# Fitting a nanobody to heat shock protein 15

This site on bacterial heat shock protein 15 mixes oily side chains with charged ones, where a short helix lies beside strands and loops. A binder faces the problem of covering the nonpolar surface without stranding polar groups away from water or a partner.

Target sequence: MEPMRIDKWLWAARFYKTRSLARQVVQAGKVSVDGQRCKPSKTITVGQIVKAPRGHDIYEVEVFGLSENRLSAPLAQELYRETEDSVARREKEAELRKMNALYNPHPDHKPDKKERRELIRFKNR

Starting nanobody: QLQLVESGGGLVQAGGSMRLSCAASRNIRHYQLGWHRQAPGKQRELVAKIGVGKTEYADSVKGRFTISRDNTKNTVYLQMNSLKVEDTAVYYCAAGEIFEPPEYWGQGTQVTVSS

Predicted structure:
Amino acid sequence: MEPMRIDKWLWAARFYKTRSLARQVVQAGKVSVDGQRCKPSKTITVGQIVKAPRGHDIYEVEVFGLSENRLSAPLAQELYRETEDSVARREKEAELRKMNALYNPHPDHKPDKKERRELIRFKNR
Amino acid sequence: QLQLVESGGGLVQAGGSMRLSCAASRNIRHYQLGWHRQAPGKQRELVAKIGVGKTEYADSVKGRFTISRDNTKNTVYLQMNSLKVEDTAVYYCAAGEIFEPPEYWGQGTQVTVSS
């Protein structure tokens, strides 16, 4: 398979709704390929590692396939596989967000000693 | 040059089971893999394929055949259950890039289902 541009691949894989948005995210320096920030014109091949924001999370994925067309959601997931480290980081960040929301449900509320201990323990994990 | 070698074919009675194996000469982690078959006088047809996590089956084998892969052994399998005489064919292992036509083919293994 011939290499393709990172901005087109991100759009085809459904990281972003439009190619223009994908290009903007890459141009802003928020995307890396094999650990290096890149321009929208950077070409990628199968086996490379792409790190890119999606929503509140940073996803790190390995490229498994290339497509010049924007695929449906189930087919787009065949283009990549999220790394184990990426899954672990996202799960930890999601739990931290949940714990922070628990301790700040009301402006006047202070956590008790047990709740504080749990929050500190979780954040330090 | 990826080389594919099928094994496990042979003679089996209708209603029986058989497992085909396909050994690859190098890492198959990033390939889409599949099984095709060709009965005498007929065109070769897709039987099953497996990508990263998505599998597809021909309607004629759904519920009876299961494709799987073991990337640590560079091997893909076809488990064939409830075999019918109509399943008699030469079975070929195939590999290609995700969403591309198969580029690499095995030599084939004969499966014969007797009544």

The structures and binding outcomes here all come from computation, and none has been measured. Residues are numbered sequentially along each chain, not by an antibody scheme.

Initially, the nanobody's CDR1 loop meets target V46, E62 and F64. CDR2 makes backbone hydrogen bonds with target E78, while CDR3 touches target M1 and a leucine patch formed by L71, L75 and L79. Each nanobody variant is made from, and compared with, the parent sequence, meaning the best design so far.

## The loops around target E78

Does G to L at position 51, with I to F at position 98, improve or worsen binding?

Prediction: It worsens binding. In the parent sequence, G51 only grazes target E78 and I98 rests against target G65. Both mutations add bulk, so crowding is possible, but the variant has no reliable pose to confirm it.

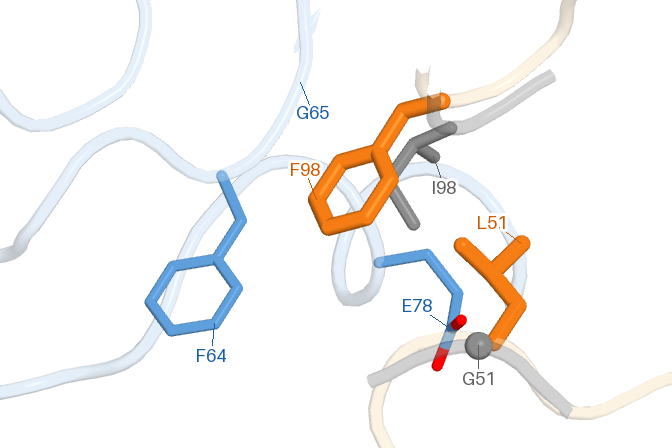
Mutations G to L at position 51 and I to F at position 98 are overlaid on the parent pose, with old side chains gray, new ones orange, and target F64, G65 and E78 blue. In every panel, a dashed line is a polar contact in that particular model; the text follows the consensus of the predictions, so the two can differ.

With H to Y at position 30 and K to L at position 54, does the nanobody bind less or more avidly?

Prediction: Less avidly. Binder H30 touches target V46 and F64 and hydrogen-bonds to E62, while binder K54 lies against target L75 and E78. The variant cannot be placed confidently, leaving the loss unexplained.

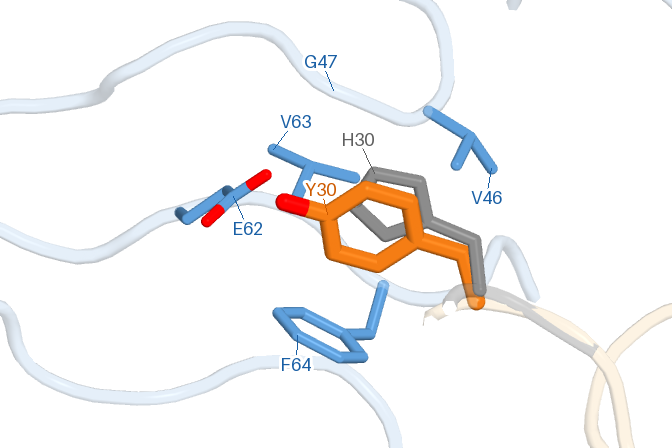
H to Y at position 30 is overlaid on the parent pose beside target V46, E62 and F64.

How would you rate K to L at position 54, with F to L at position 99, for affinity?

Prediction: Strongly positive, most likely, and this variant becomes the parent sequence. Binder L54 keeps the backbone hydrogen bond to target E78 but leaves L75. Binder L99 touches only target L75 and E78, whereas phenylalanine also reaches L71 and L79. Meanwhile, binder I98 gains target F64 and E78. A smaller residue at 99 may let CDR3 settle better, though neither mutation can take sole credit.

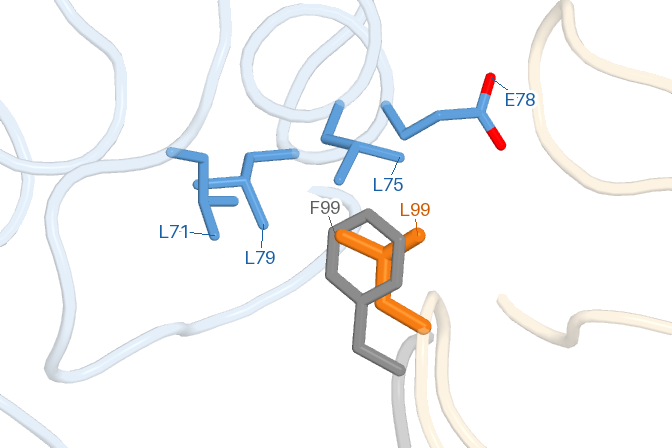
F to L at position 99 appears beside target L71, L75, E78 and L79.

## The strand surface and the neighboring helix

Can you tell whether H to N at position 30, with G to K at position 53, helps or hurts binding?

Prediction: It hurts. Binder N30 still touches target V46 and F64 but loses the hydrogen bond to E62, perhaps for lack of reach. Binder K53 merely retains the backbone bond to target E78. New contacts from binder L54 to target P74 and L75 apparently cannot compensate.

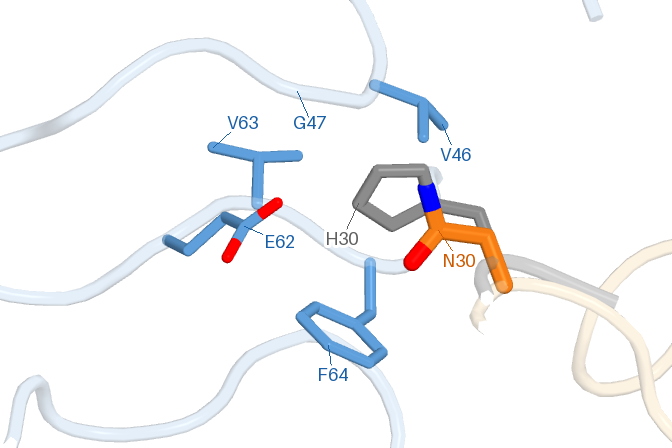
H to N at position 30 appears beside target V46, E62 and F64.

Is binding weaker or tighter with R to Y at position 29 and G to L at position 51?

Prediction: Much weaker, with no dependable pose. Binder R29 leans on target F64 and forms a salt bridge with E62, which neutral tyrosine cannot reproduce. Leucine may also crowd the space beside target E78.

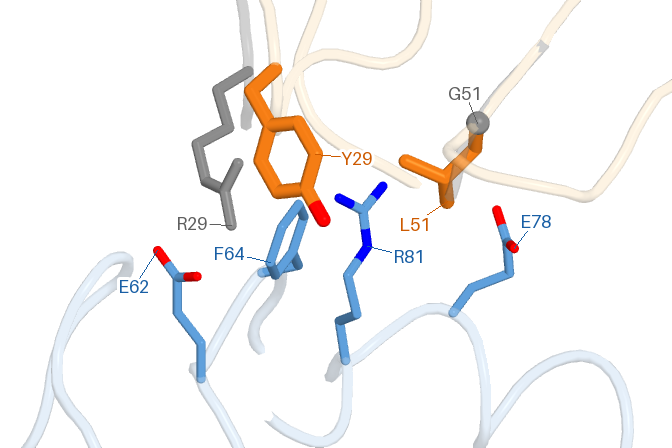
R to Y at position 29 and G to L at position 51 are overlaid on the parent pose near target E62, F64, E78 and R81.

Is L to Y at position 54, with L to F at position 99, positive, negative or null for affinity?

Prediction: Sharply negative, most likely. Both binder leucines contact target E78, and their aromatic replacements yield no trustworthy placement. Rings may fit poorly against this stretch of helix.

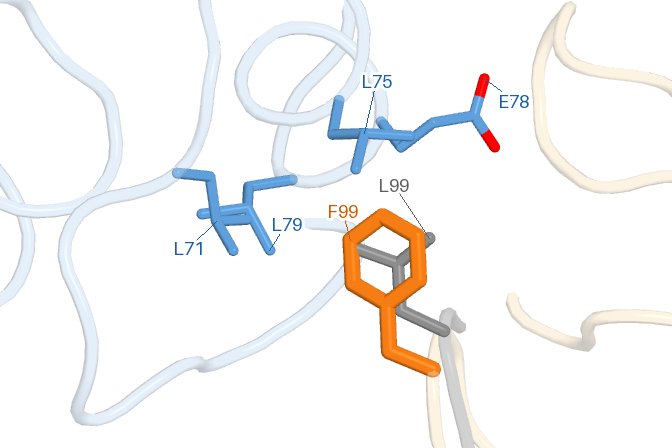
L to F at position 99 appears with target L71, L75, E78 and L79.

Does H to Y at position 30, with G to H at position 53, improve or worsen binding?

Prediction: It improves binding, and both mutations join the parent sequence. Binder Y30 preserves the hydrogen bond to target E62 and extends its packing to G47. Binder H53 adds packing against target Q77 and R81, plus hydrogen bonds to the backbones of Q77 and Y80. Rings bearing polar atoms plausibly suit this mixed surface. Y30 also appears in an earlier losing pair, so any benefit from it may depend on context.

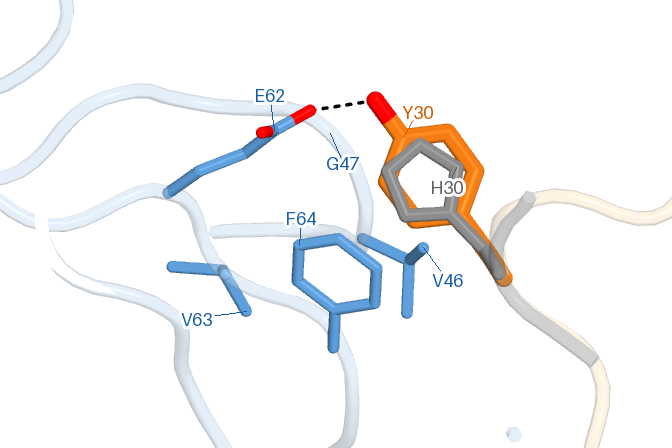
H to Y at position 30 appears beside target V46, G47, E62 and F64.

## The leucine patch and the helix end

Does a variant with R to A at position 29 and L to N at position 99 bind less or more avidly?

Prediction: Far less avidly, and its pose is uncertain. Alanine cannot form the salt bridge to target E62, and asparagine offers a polar amide where leucine meets oily target L75. Either could be costly.

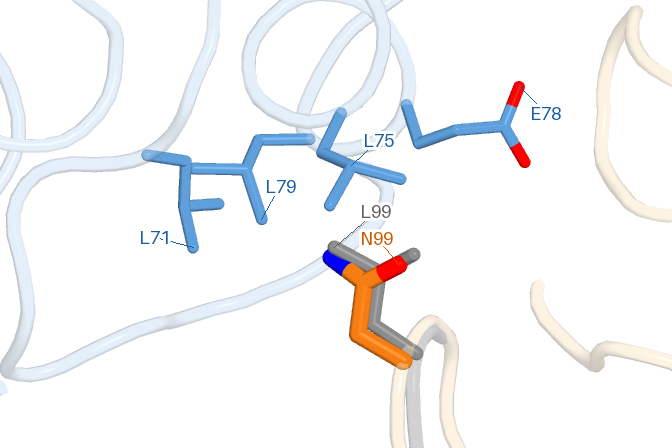
L to N at position 99 is overlaid on the parent pose near target L71, L75, E78 and L79.

How would you rate H to N at position 53, with L to Y at position 99?

Prediction: Very negative for affinity, most likely. Binder N53 keeps hydrogen bonds to target Q77 and E78 but loses the one to Y80, along with histidine's packing. Binder Y99 spans the leucine patch and bonds to the backbone of target L75, yet binder I98 loses target F64. Extra contacts at one position can accompany losses next door.

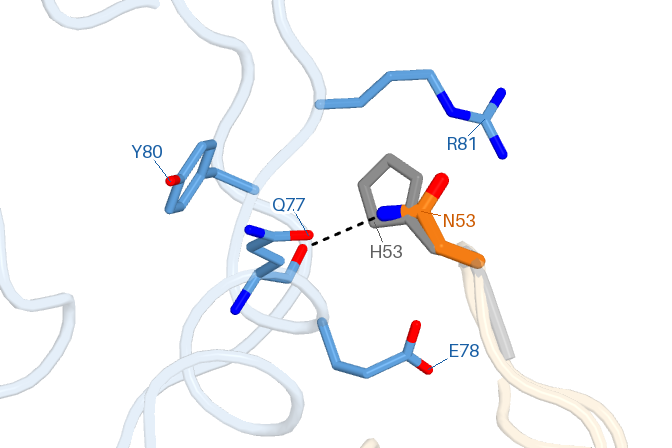
H to N at position 53 appears beside target Q77, E78, Y80 and R81.

Does binding gain or suffer from H to R at position 53 and L to F at position 99?

Prediction: It suffers greatly. Binder R53 holds target Q77 and E78 but not Y80 or R81, and binder V52 also loses target R81. Repulsion between the arginines may contribute. Binder F99 covers the leucine patch while I98 again loses target F64, suggesting that a ring at 99 displaces its neighbor.

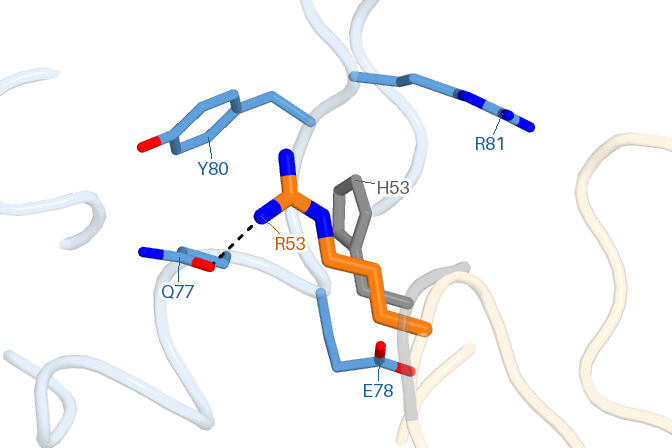
H to R at position 53 appears beside target Q77, E78, Y80 and R81.

Is binding looser or tighter with L to F at position 54 and I to S at position 98?

Prediction: Much looser, and no convincing pose emerges. Small, polar serine probably cannot replace isoleucine against target F64, G65 and E78. Phenylalanine may also fit less well than leucine beside target E78.

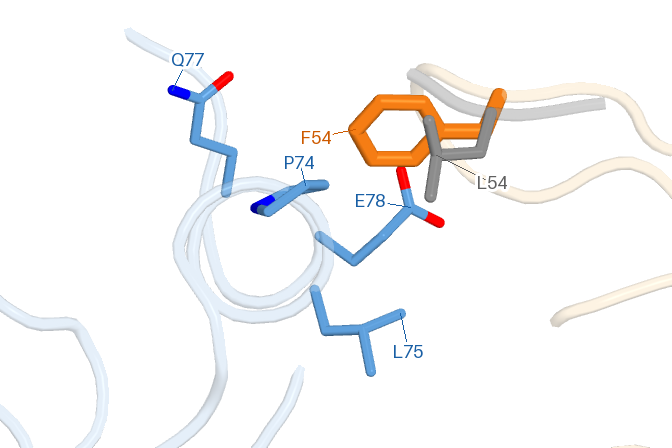
L to F at position 54 is overlaid on the parent pose near target P74, L75, Q77 and E78.

## The target's N-terminus and nearby surface

Is Y to S at position 30, with E to V at position 97, positive, negative or null for affinity?

Prediction: Heavily negative, most likely. Of tyrosine's partners, binder S30 retains only target F64. Binder V97 touches target M1 but lacks glutamate's hydrogen bond to its backbone. Binder H53 also loses its bonds to target Q77 and Y80, suggesting a wider shift.

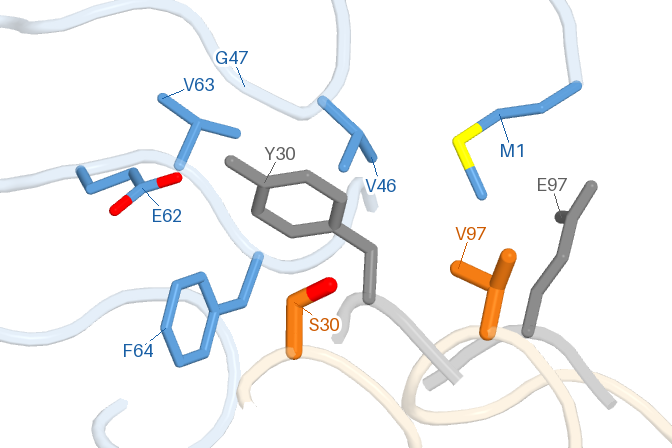
Y to S at position 30 and E to V at position 97 appear with target M1, V46, E62 and F64.

Can you tell whether H to L at position 53, with E to M at position 97, improves or worsens binding?

Prediction: It worsens binding. Binder L53 still touches target Q77, and binder M97 touches target M1. However, these nonpolar side chains give up hydrogen bonds to the target backbone at Q77, Y80 and M1, a likely reason for the decline.

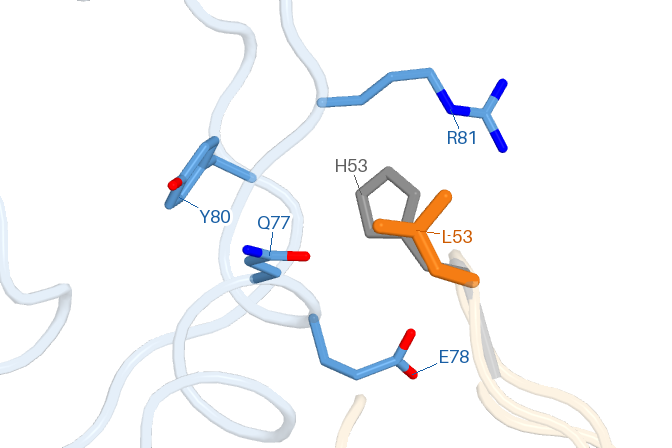
H to L at position 53 appears beside target Q77, E78, Y80 and R81.

With L to K at position 54 and I to F at position 98, is binding less or more avid?

Prediction: Far less avid, with no secure placement. Lysine could in principle attract target E78, but it forms no such salt bridge in the starting design. Phenylalanine may be too large for isoleucine's place beside target F64 and G65.

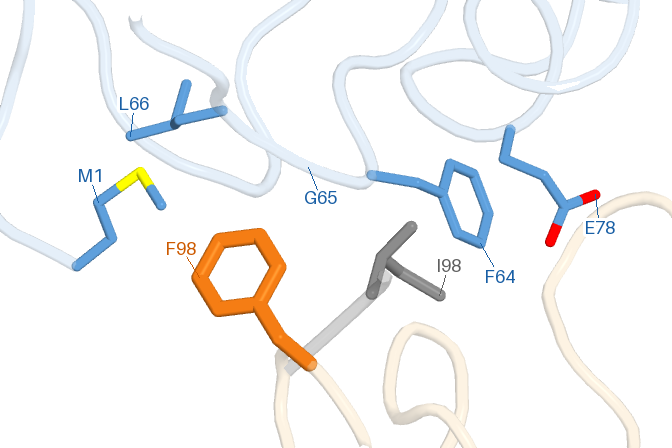
I to F at position 98 is overlaid on the parent pose near target F64, G65 and E78.

How would you rate I to F at position 98, with E to V at position 100, for affinity?

Prediction: Negative, most likely. Binder F98 leaves target F64 and G65 for the leucine patch, and binder L99 loses target L75 and E78, as though the ring takes its seat. Binder E100 only brushes target M1, and V100 makes no lasting contact.

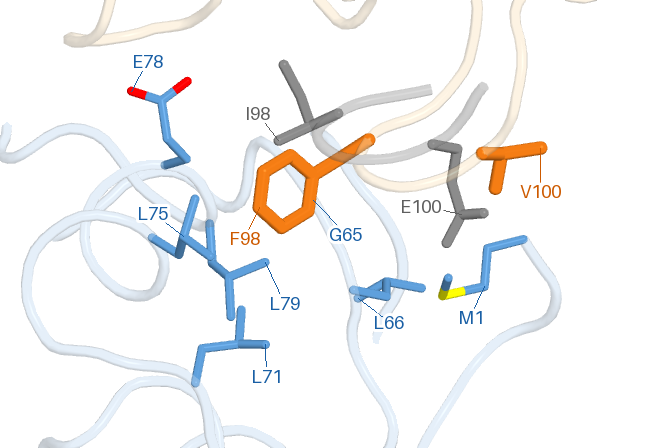
I to F at position 98 and E to V at position 100 appear with target M1, L71, L75, E78 and L79.

Does Y to V at position 30, with H to Y at position 53, help or hurt binding?

Prediction: It hurts badly, and the pose is unresolved. Valine cannot supply tyrosine's hydrogen bond to target E62, while tyrosine at 53 may be too long to mimic histidine against target Q77 and Y80.

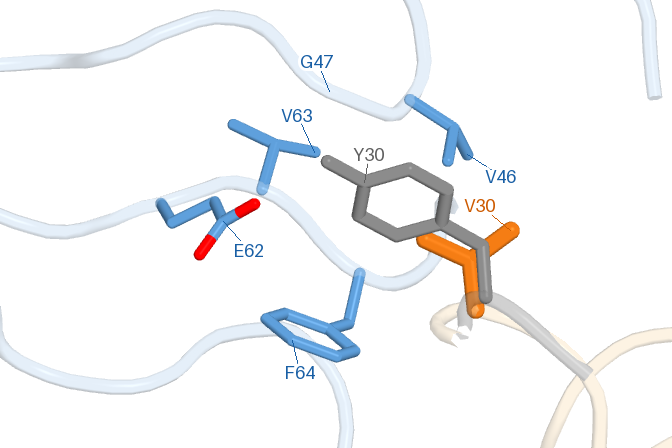
Y to V at position 30 is overlaid on the parent pose beside target V46, E62 and F64.

## The whole interface

The best design carries Y30, H53, L54 and L99. Its interface is confidently modelled, and it is predicted to bind far better than the start.

Final nanobody: QLQLVESGGGLVQAGGSMRLSCAASRNIRYYQLGWHRQAPGKQRELVAKIGVHLTEYADSVKGRFTISRDNTKNTVYLQMNSLKVEDTAVYYCAAGEILEPPEYWGQGTQVTVSS

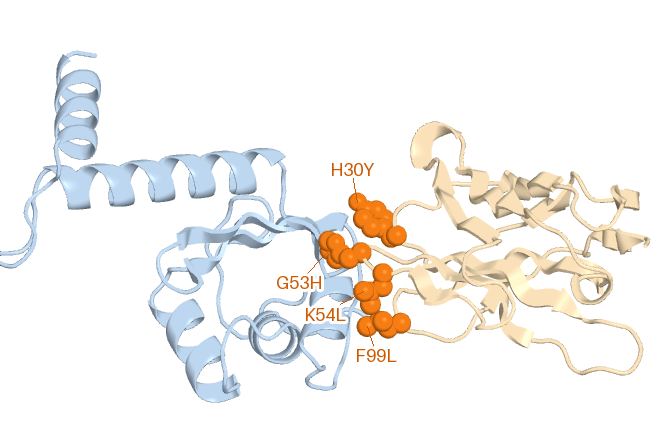
The final complex shows the target in pale blue, the binder in pale orange, and side chains differing from the start as orange spheres.

In CDR1, the predictions favor a positive R29 and a hydrogen-bonding aromatic Y30 against target E62 and F64. In CDR2, they favor backbone bonds from positions 52 to 54 to target E78, with leucine at 54 and a compact polar ring, H53, reaching the target backbone at Q77 and Y80. In CDR3, they favor a hydrogen-bond acceptor, E97, for target M1, and branched aliphatic I98 and L99 for target F64, G65 and the helix.

Because the mutations come in pairs, these individual preferences remain inferences. The predictions argue against leucine in place of binder G51, aromatic rings at 54, 98 or 99, small polar residues at 98 or 99, and replacements that sacrifice the polar bonds at 29, 30, 53 or 97.